Q: The target is a DUF4286 domain-containing protein from Bacteroidota: MIIYNVTVKVESDIADEWVSWMKKEHMPDLMTTGLFTDSRLCRLLEQDELEGRTYVAQYFCNSIDDYNRYISDHAQGMRDKGFARFGNKFIAFRTIMEIE

The starting nanobody, numbered sequentially along its chain: QVQLVESGGGLVQAGGSLRLSCAASGNISDVKYMGWYRQTPGSQRELVATINMGGGASAGNTNYVDSVKGRFTISGDNAKNTVYLQMSSLKPEDTAVYYCNLLMEDESTGILKNYWGQGTQVTVSS

Predicted complex (target, then binder):
Amino acid sequence: MIIYNVTVKVESDIADEWVSWMKKEHMPDLMTTGLFTDSRLCRLLEQDELEGRTYVAQYFCNSIDDYNRYISDHAQGMRDKGFARFGNKFIAFRTIMEIE
Amino acid sequence: QVQLVESGGGLVQAGGSLRLSCAASGNISDVKYMGWYRQTPGSQRELVATINMGGGASAGNTNYVDSVKGRFTISGDNAKNTVYLQMSSLKPEDTAVYYCNLLMEDESTGILKNYWGQGTQVTVSS
């Protein structure tokens, strides 16, 4: 089981709108690729929030091949949508993890 | 538990039509999308069509893979948690196992999850 882990720092003035967009539009869009089994959005606690809130979106894949397919076929389009909607008001850091 | 029951597959001649249906039952909560995906042996499952089964301004919005646009129509019945795929002008390349999909958010945990049916075979002969 693979986790595509996206840590996002979001400027406070757009954070509520960004969370709503993530839950109603963006995360469902990734899920409709059929490459992820589950996803969830968390707020990262115990962080310095002076320059924004930190969230973590996790997308679960059955295999590294499903993740590689997402990166190859969908990821750029999904990143473009986020940039088109919010510009530089959020920053993402991406990691890939395997469940031991 | 959530269960998806598909029906309507079968053998049809090229140019013909089929109507697939899929009903979701069990512990159904915040349904976001229902849809149809298809798979041929040796290939990955691909999106065919989705429909927004949720609320809000995007309710009822549909999406199709380019190869079926104008030939397939997806529709939903929120009261029955049921999705339909009307397939027309069928081609041999439409031959696949068609899987029903439900995308649902668990209200208690906030986890967004894909559920899958067992699949129904569609075979289009020339």

Every structure and binding outcome here is computed rather than measured.

Is Leu112Arg/Asn114Ser in the nanobody predicted to be good or bad for binding?

A: Bad, by a wide margin. In the parent's CDR3, Leu112 lies against target Met27, Pro28 and Met31, while Asn114 hydrogen-bonds to the backbone of target Met31 and Phe36. The mutant cannot be placed reliably. A charge on that hydrophobic patch may be costly, and serine may be too short to replace asparagine.

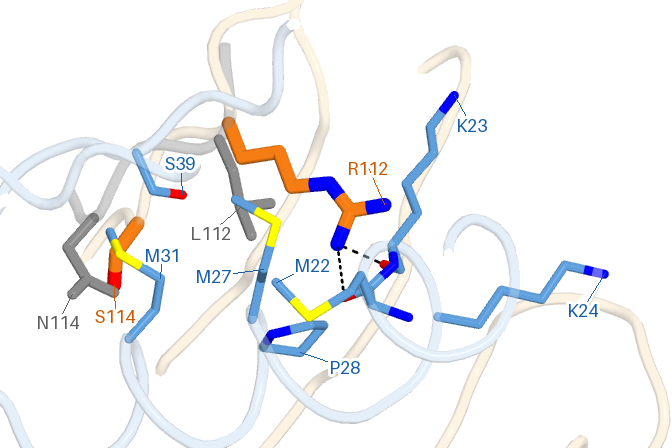
Leu112Arg/Asn114Ser near target Met27, Pro28 and Met31, with old side chains gray, new ones orange and target residues blue. The close-ups each come from a single predicted structure, whose polar contacts are dashed; the text counts only contacts that most of the models share.

Q: Is Thr50Ile/Lys113Leu expected to hold onto the target as well as the parent?

A: No, far less well, and its placement is uncertain. Thr50 in CDR2 only grazes target Thr32, whereas Lys113 in CDR3 rests against target Asp38. Leucine removes a positive charge beside that acid, a plausible but unproven cause.

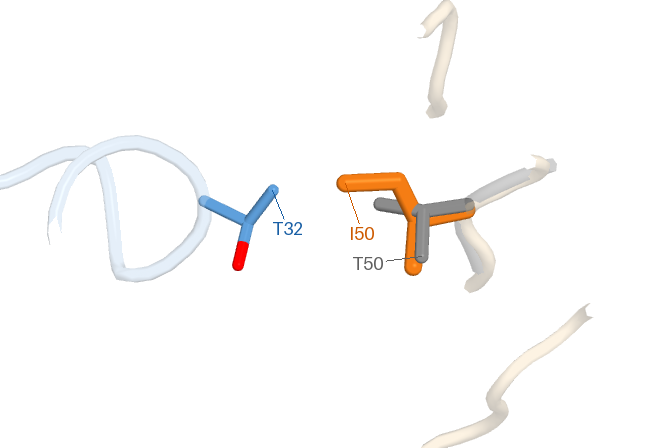
Thr50Ile beside target Thr32, with the mutant overlaid on the parent's pose.

Q: For predicted binding, is Ile111Met/Asn114Trp an upgrade or a downgrade?

A: Neither; a sideways move, so the parent stays. Met111 extends isoleucine's contact with target Asp38 to Ser39, Arg40 and Phe60. Trp114 keeps the hydrogen bond to target Met31 and leans on Met31 and Thr32, but loses those to Phe36 and Thr37. Framework Tyr37 also loses its bond to target Thr32. Added packing may offset the lost hydrogen bonds.

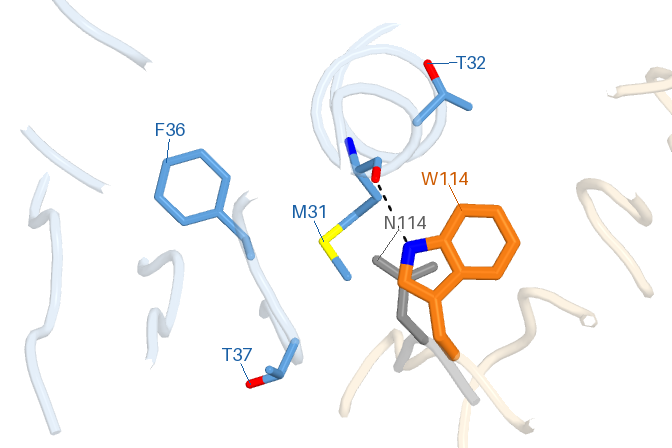
Asn114Trp with target Met31, Thr32, Phe36 and Thr37.

Q: Good or bad in the predictions: Tyr33Gln/Leu103Trp/Leu112Thr?

A: Very bad, with no dependable binding geometry. In the parent, Tyr33 in CDR1 covers target Pro28 and Thr32, and Leu103 in CDR3 meets target Pro28 and Met31. Together with Leu112 they surround the proline. Making two more polar and one bulkier probably spoils that fit.

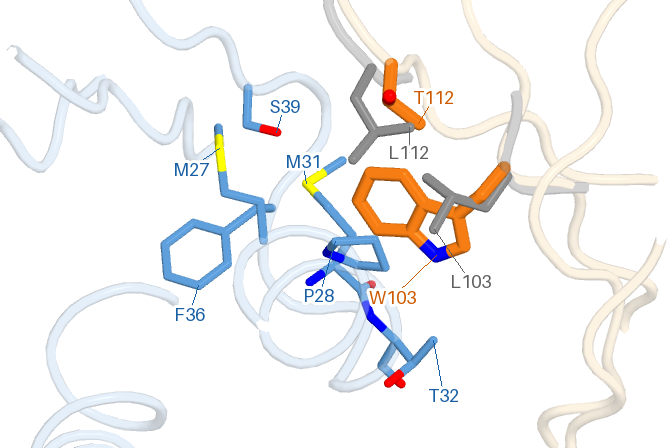
Leu112Thr and Leu103Trp overlaid on the parent's pose, near target Met27, Pro28 and Met31.

Q: Does the modelled Leu103Val/Lys113Phe mutant keep the parent's grip?

A: No, it holds far less well and finds no convincing position. Valine may fall short of target Pro28 and Met31, which leucine reaches, and phenylalanine offers target Asp38 no countercharge. Either could be responsible.

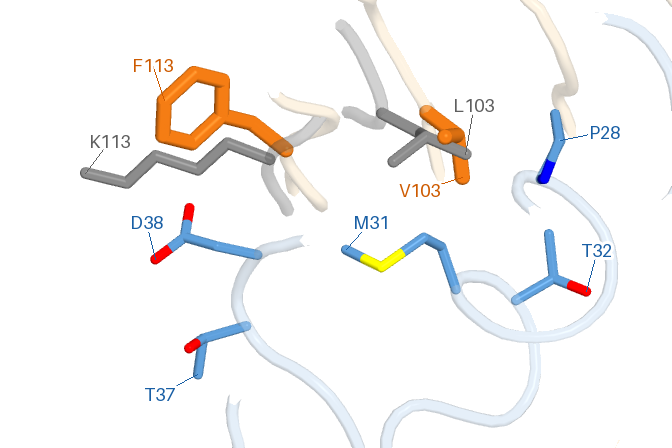
Leu103Val/Lys113Phe with target Pro28, Met31 and Asp38.

Q: Is Lys32Arg/Lys113Arg a predicted upgrade or downgrade?

A: An upgrade, and it becomes the parent. Arg113 keeps lysine's contact with target Asp38 and adds a salt bridge; arginine's flat guanidinium group pairs well with a carboxylate. In CDR1, Arg32 brushes target Lys23 and Lys24, where lysine had no lasting contact. The bridge looks like the stronger explanation, though the substitutions are not separated.

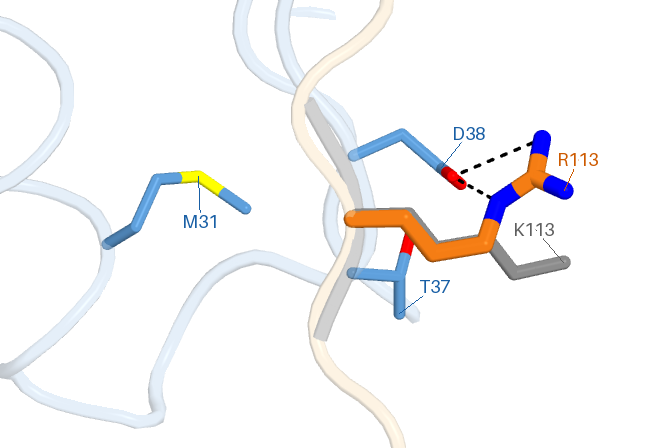
Lys113Arg with target Thr37 and Asp38.

Q: Is Tyr33Phe/Gly110Ile/Asn114Pro computed to be good or bad for binding?

A: Very bad, and no trustworthy complex emerges. Proline lacks both the side-chain amide and the backbone NH that asparagine can offer target Met31, Phe36 and Thr37. Isoleucine adds bulk where Gly110 skims target Ser39, and Phe33 drops a hydroxyl near target Pro28 and Thr32. The proline is a likely suspect.

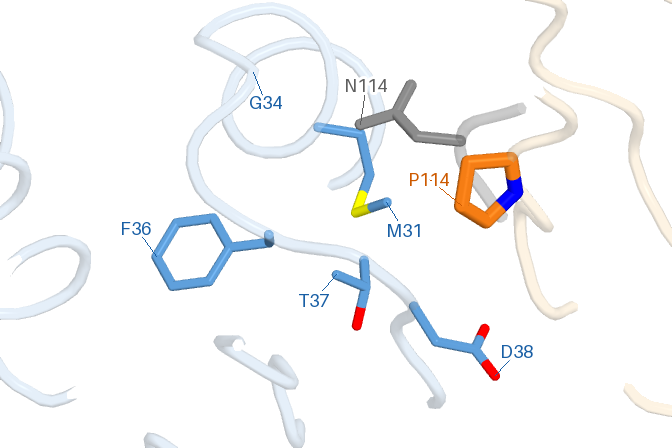
Asn114Pro with target Met31, Phe36 and Thr37.

Q: Should Leu103Trp/Gly110Leu/Leu112Phe hold on as well as the parent, by prediction?

A: No, far less well, with its orientation unresolved. All three CDR3 side chains grow, two of them where leucines already meet target Pro28 and Met31. Crowding is plausible, but this does not show which enlargement is unwelcome.

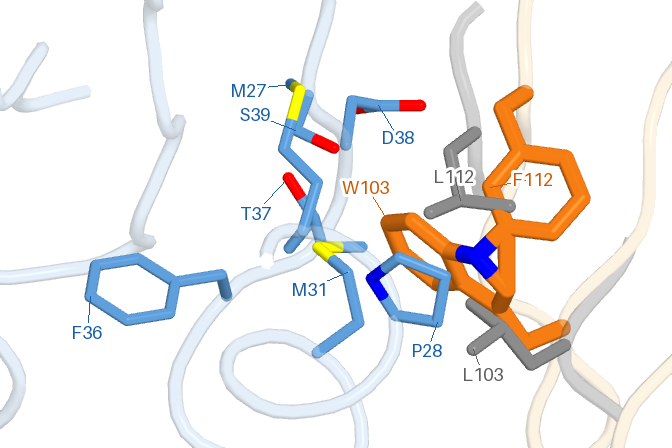
Leu112Phe and Leu103Trp superimposed on the parent's pose, around target Met27, Pro28 and Met31.

Q: Upgrade or downgrade in the modelling: Leu103Ile/Asn114Asp?

A: A large downgrade. Ile103 keeps target Met31 but trades Pro28 for Thr32. Asp114 retains the backbone pairing with target Thr37 yet loses the hydrogen bonds to Met31 and Phe36. That makes chemical sense, since asparagine can donate to backbone carbonyls and charged aspartate cannot. New contacts from nanobody Arg32 and Thr50 apparently do not compensate.

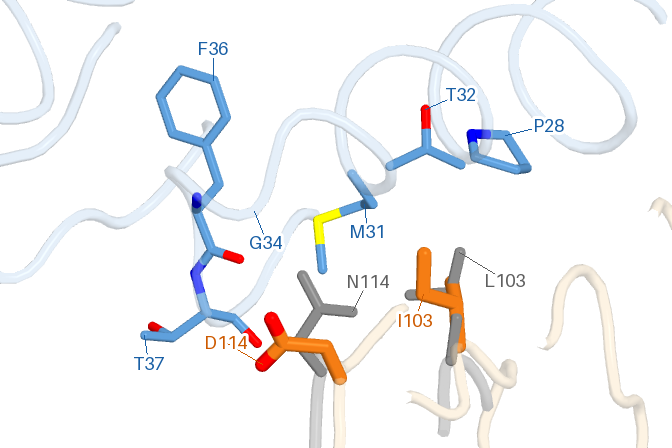
Asn114Asp and Leu103Ile with target Pro28, Met31, Thr32 and Phe36.

Q: Is Arg32Gln/Leu103Phe/Leu112Gln expected to be good or bad?

A: Very bad; the nanobody has no well-defined placement. Gln112 brings a polar group to target Met27, Pro28 and Met31, while Phe103 puts a rigid ring beside the same patch. Those seem likelier causes than losing Arg32's faint contacts.

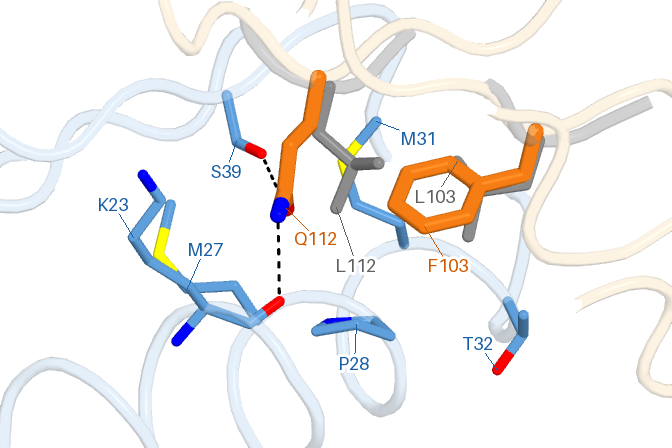
Leu112Gln and Leu103Phe with target Met27, Pro28 and Met31.

Q: Is Ser58Arg/Leu112Phe predicted to hold on as well as the parent?

A: Yes, and even better, so it is the new parent. Ser58 in CDR2 had no regular partner, but Arg58 forms salt bridges with target Glu25 and Asp29. Phe112 preserves leucine's hydrophobic contacts and backbone bond to target Ser39, and also reaches target Lys23. Both may help. The ring evidently can fit, suggesting that its earlier failure involved the accompanying substitutions.

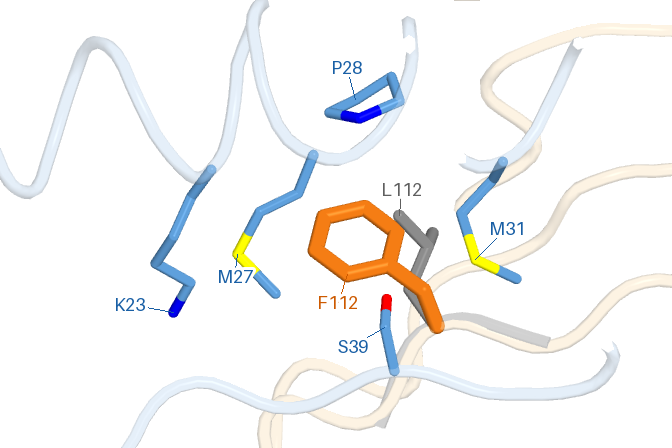
Leu112Phe with target Lys23, Met27, Pro28, Met31 and Ser39.

Q: For computed binding, is Glu105Leu/Arg113Lys an upgrade or a downgrade?

A: A steep downgrade. In CDR3, Leu105 still touches target Lys23 but cannot make glutamate's salt bridge. Lys113 loses the bridge to target Asp38 and hardly reaches it. Elsewhere, nanobody Arg58 lets go of target Asp29, and framework Arg45 loses its backbone bond to target Arg69. The combined loss of polar contacts probably matters.

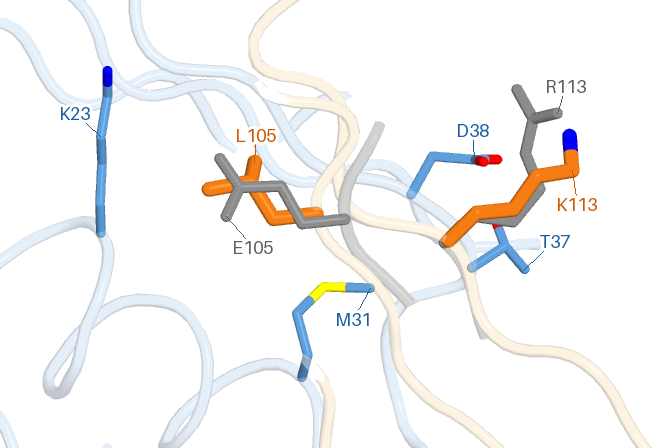
Arg113Lys and Glu105Leu with target Lys23 and Asp38.

Q: Good or bad for predicted binding: Ser29Asp/Gly55Lys/Glu105Tyr?

A: Good, and this mutant takes over as parent. The contacts do not explain why. Position 29 in CDR1 and position 55 in CDR2 have no consistent target contact before or after. Tyr105 gives up the salt bridge to target Lys23 for a glancing touch, and nanobody Arg58 loses its bridge to target Asp29. Those bridges appear dispensable.

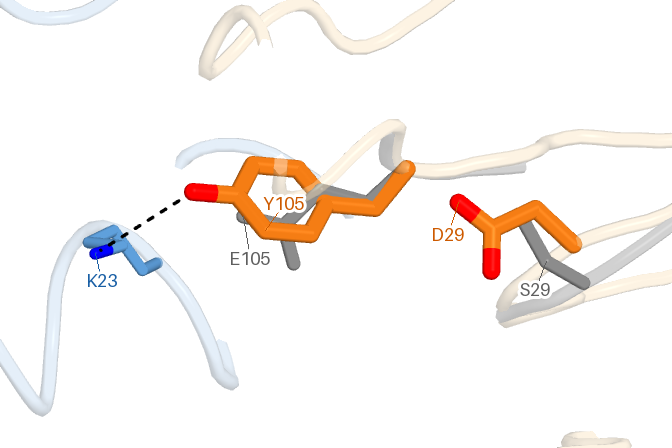
Glu105Tyr and Ser29Asp, shown with target Lys23.

Q: Is Arg32Tyr/Arg113Lys modelled as holding on equally well?

A: No, far less well. In the current parent, Arg32 hydrogen-bonds to the backbone of target Lys23; tyrosine instead sits against target Pro28. Lys113 touches target Asp38 without the salt bridge. Both reversions to lysine accompany large losses, which suggests that positive charge alone is insufficient here.

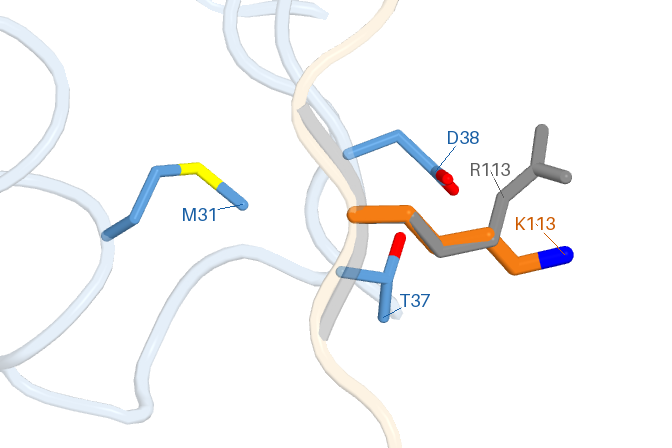
Arg113Lys beside target Thr37 and Asp38.

Q: Is Ala57Pro/Arg58Asn/Phe112Leu an expected upgrade or downgrade?

A: A downgrade. Position 57 makes no steady contact with either side chain. Asn58 loses the salt bridge to target Glu25, and Leu112 keeps the hydrophobic patch but no longer reaches target Lys23. The hydrogen bond to Lys23's backbone passes from nanobody Arg32 to Tyr105. The result fits a contribution from Arg58, Phe112 or both.

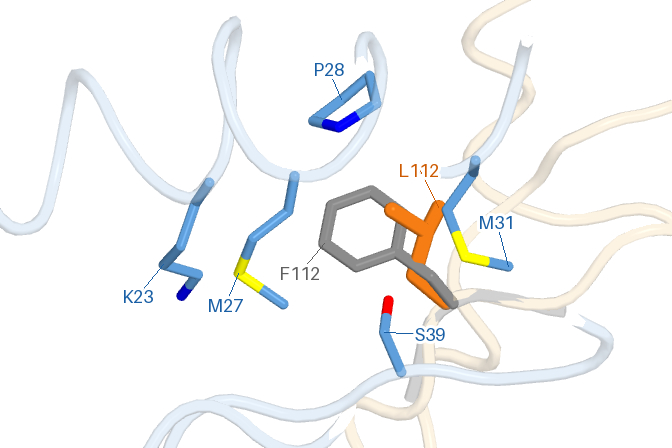
Phe112Leu with target Lys23, Met27, Pro28 and Met31.

Q: Do the predictions make Arg32Tyr/Ile111Glu/Phe112Leu good or bad?

A: Very bad. Tyr32 and Leu112 both lose touch with target Lys23. Glu111 only skims target Ser39 and Arg40, and may be repelled by Asp38, which isoleucine grazed. The nanobody also shifts, costing framework Tyr37 and Gln44 their hydrogen bonds to target Thr32 and Arg69, respectively, though it picks up some contacts elsewhere.

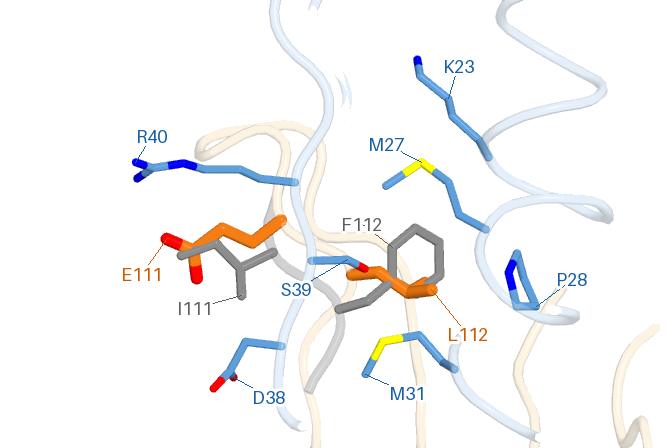
Phe112Leu and Ile111Glu with target Lys23, Met31, Asp38 and Arg40.

Q: Does Tyr33Trp/Phe112Val/Asn114Asp hold on as well in the model?

A: No, far less well, and it has no credible docked position. Valine probably covers too little of target Met27, Pro28 and Met31, while aspartate again removes a donor facing the target's backbone. Tryptophan may also crowd target Pro28 and Thr32.

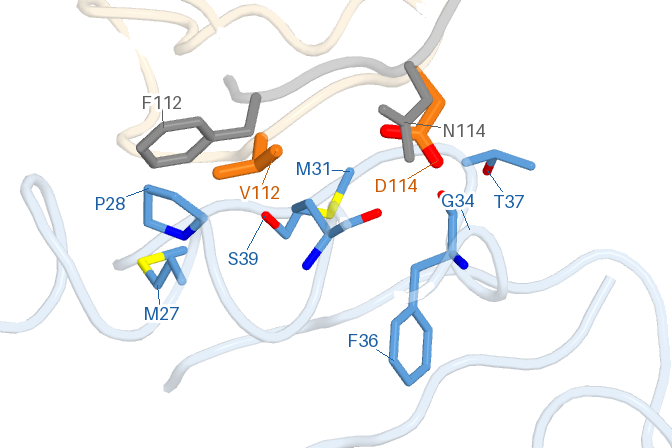
Phe112Val and Asn114Asp laid over the parent's pose, near target Met27, Met31 and Phe36.

Q: Predicted upgrade or downgrade: Arg32Tyr/Tyr33Asn?

A: A downgrade. Tyr32 moves the backbone hydrogen bond from target Lys23 to Lys24 and contacts Pro28. Asn33 hydrogen-bonds to target Thr32 but gives up the ring's contact with Pro28 and Thr32. The new interactions seem a poor exchange for the old.

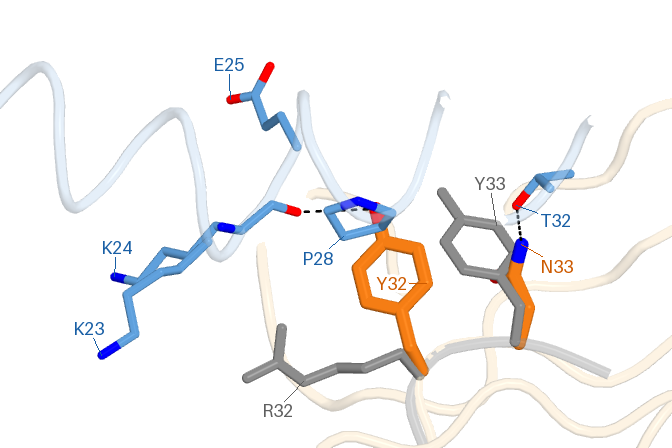
Arg32Tyr/Tyr33Asn with target Lys23, Lys24, Pro28 and Thr32.

Q: Which design comes out best overall?

A: The parent carrying Ser29Asp/Lys32Arg/Gly55Lys/Ser58Arg/Glu105Tyr/Leu112Phe/Lys113Arg. It is predicted to bind far better than the starting nanobody, with a confidently modelled interface.

Its sequence is: QVQLVESGGGLVQAGGSLRLSCAASGNIDDVRYMGWYRQTPGSQRELVATINMGKGARAGNTNYVDSVKGRFTISGDNAKNTVYLQMSSLKPEDTAVYYCNLLMYDESTGIFRNYWGQGTQVTVSS

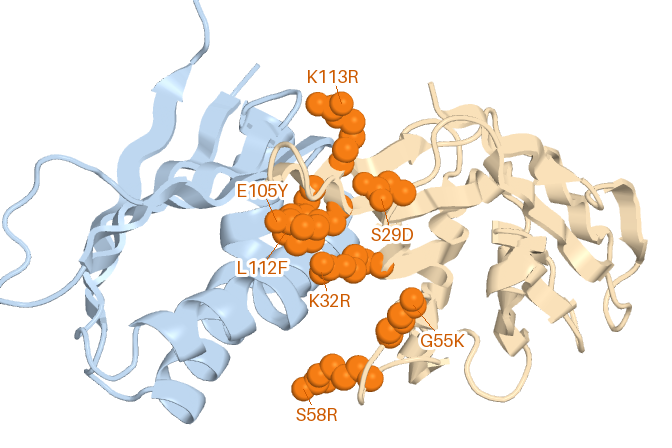
The whole final complex, with the target pale blue, the nanobody pale orange and side chains that differ from the start as orange spheres.

Q: What does this target want from a binder?

A: The predictions favor hydrophobic cover for the target's helical patch at Met27, Pro28, Met31 and Thr32, supplied by nanobody Tyr33, Leu103 and Phe112. Leucine also serves at 112. Beside this patch, CDR3 pairs its backbone with target Thr37 and Ser39, and Asn114 hydrogen-bonds to the backbone of target Met31 and Phe36. Tryptophan at 114 is tolerated alongside Met111.

Around the edges they favor arginines: 113 for target Asp38, 58 for target Glu25, and 32 for the backbone of target Lys23. The framework contributes too, with Tyr37 at target Thr32, Gln44 and Arg45 at target Arg69, and Trp116 at target Gly34.

They disfavor replacing Tyr33, Leu103 or those arginines, enlarging Gly110, placing small or polar side chains at 112, and putting serine, proline or aspartate at 114. Since every mutant combines substitutions, these preferences are inferred from patterns, and none is established individually.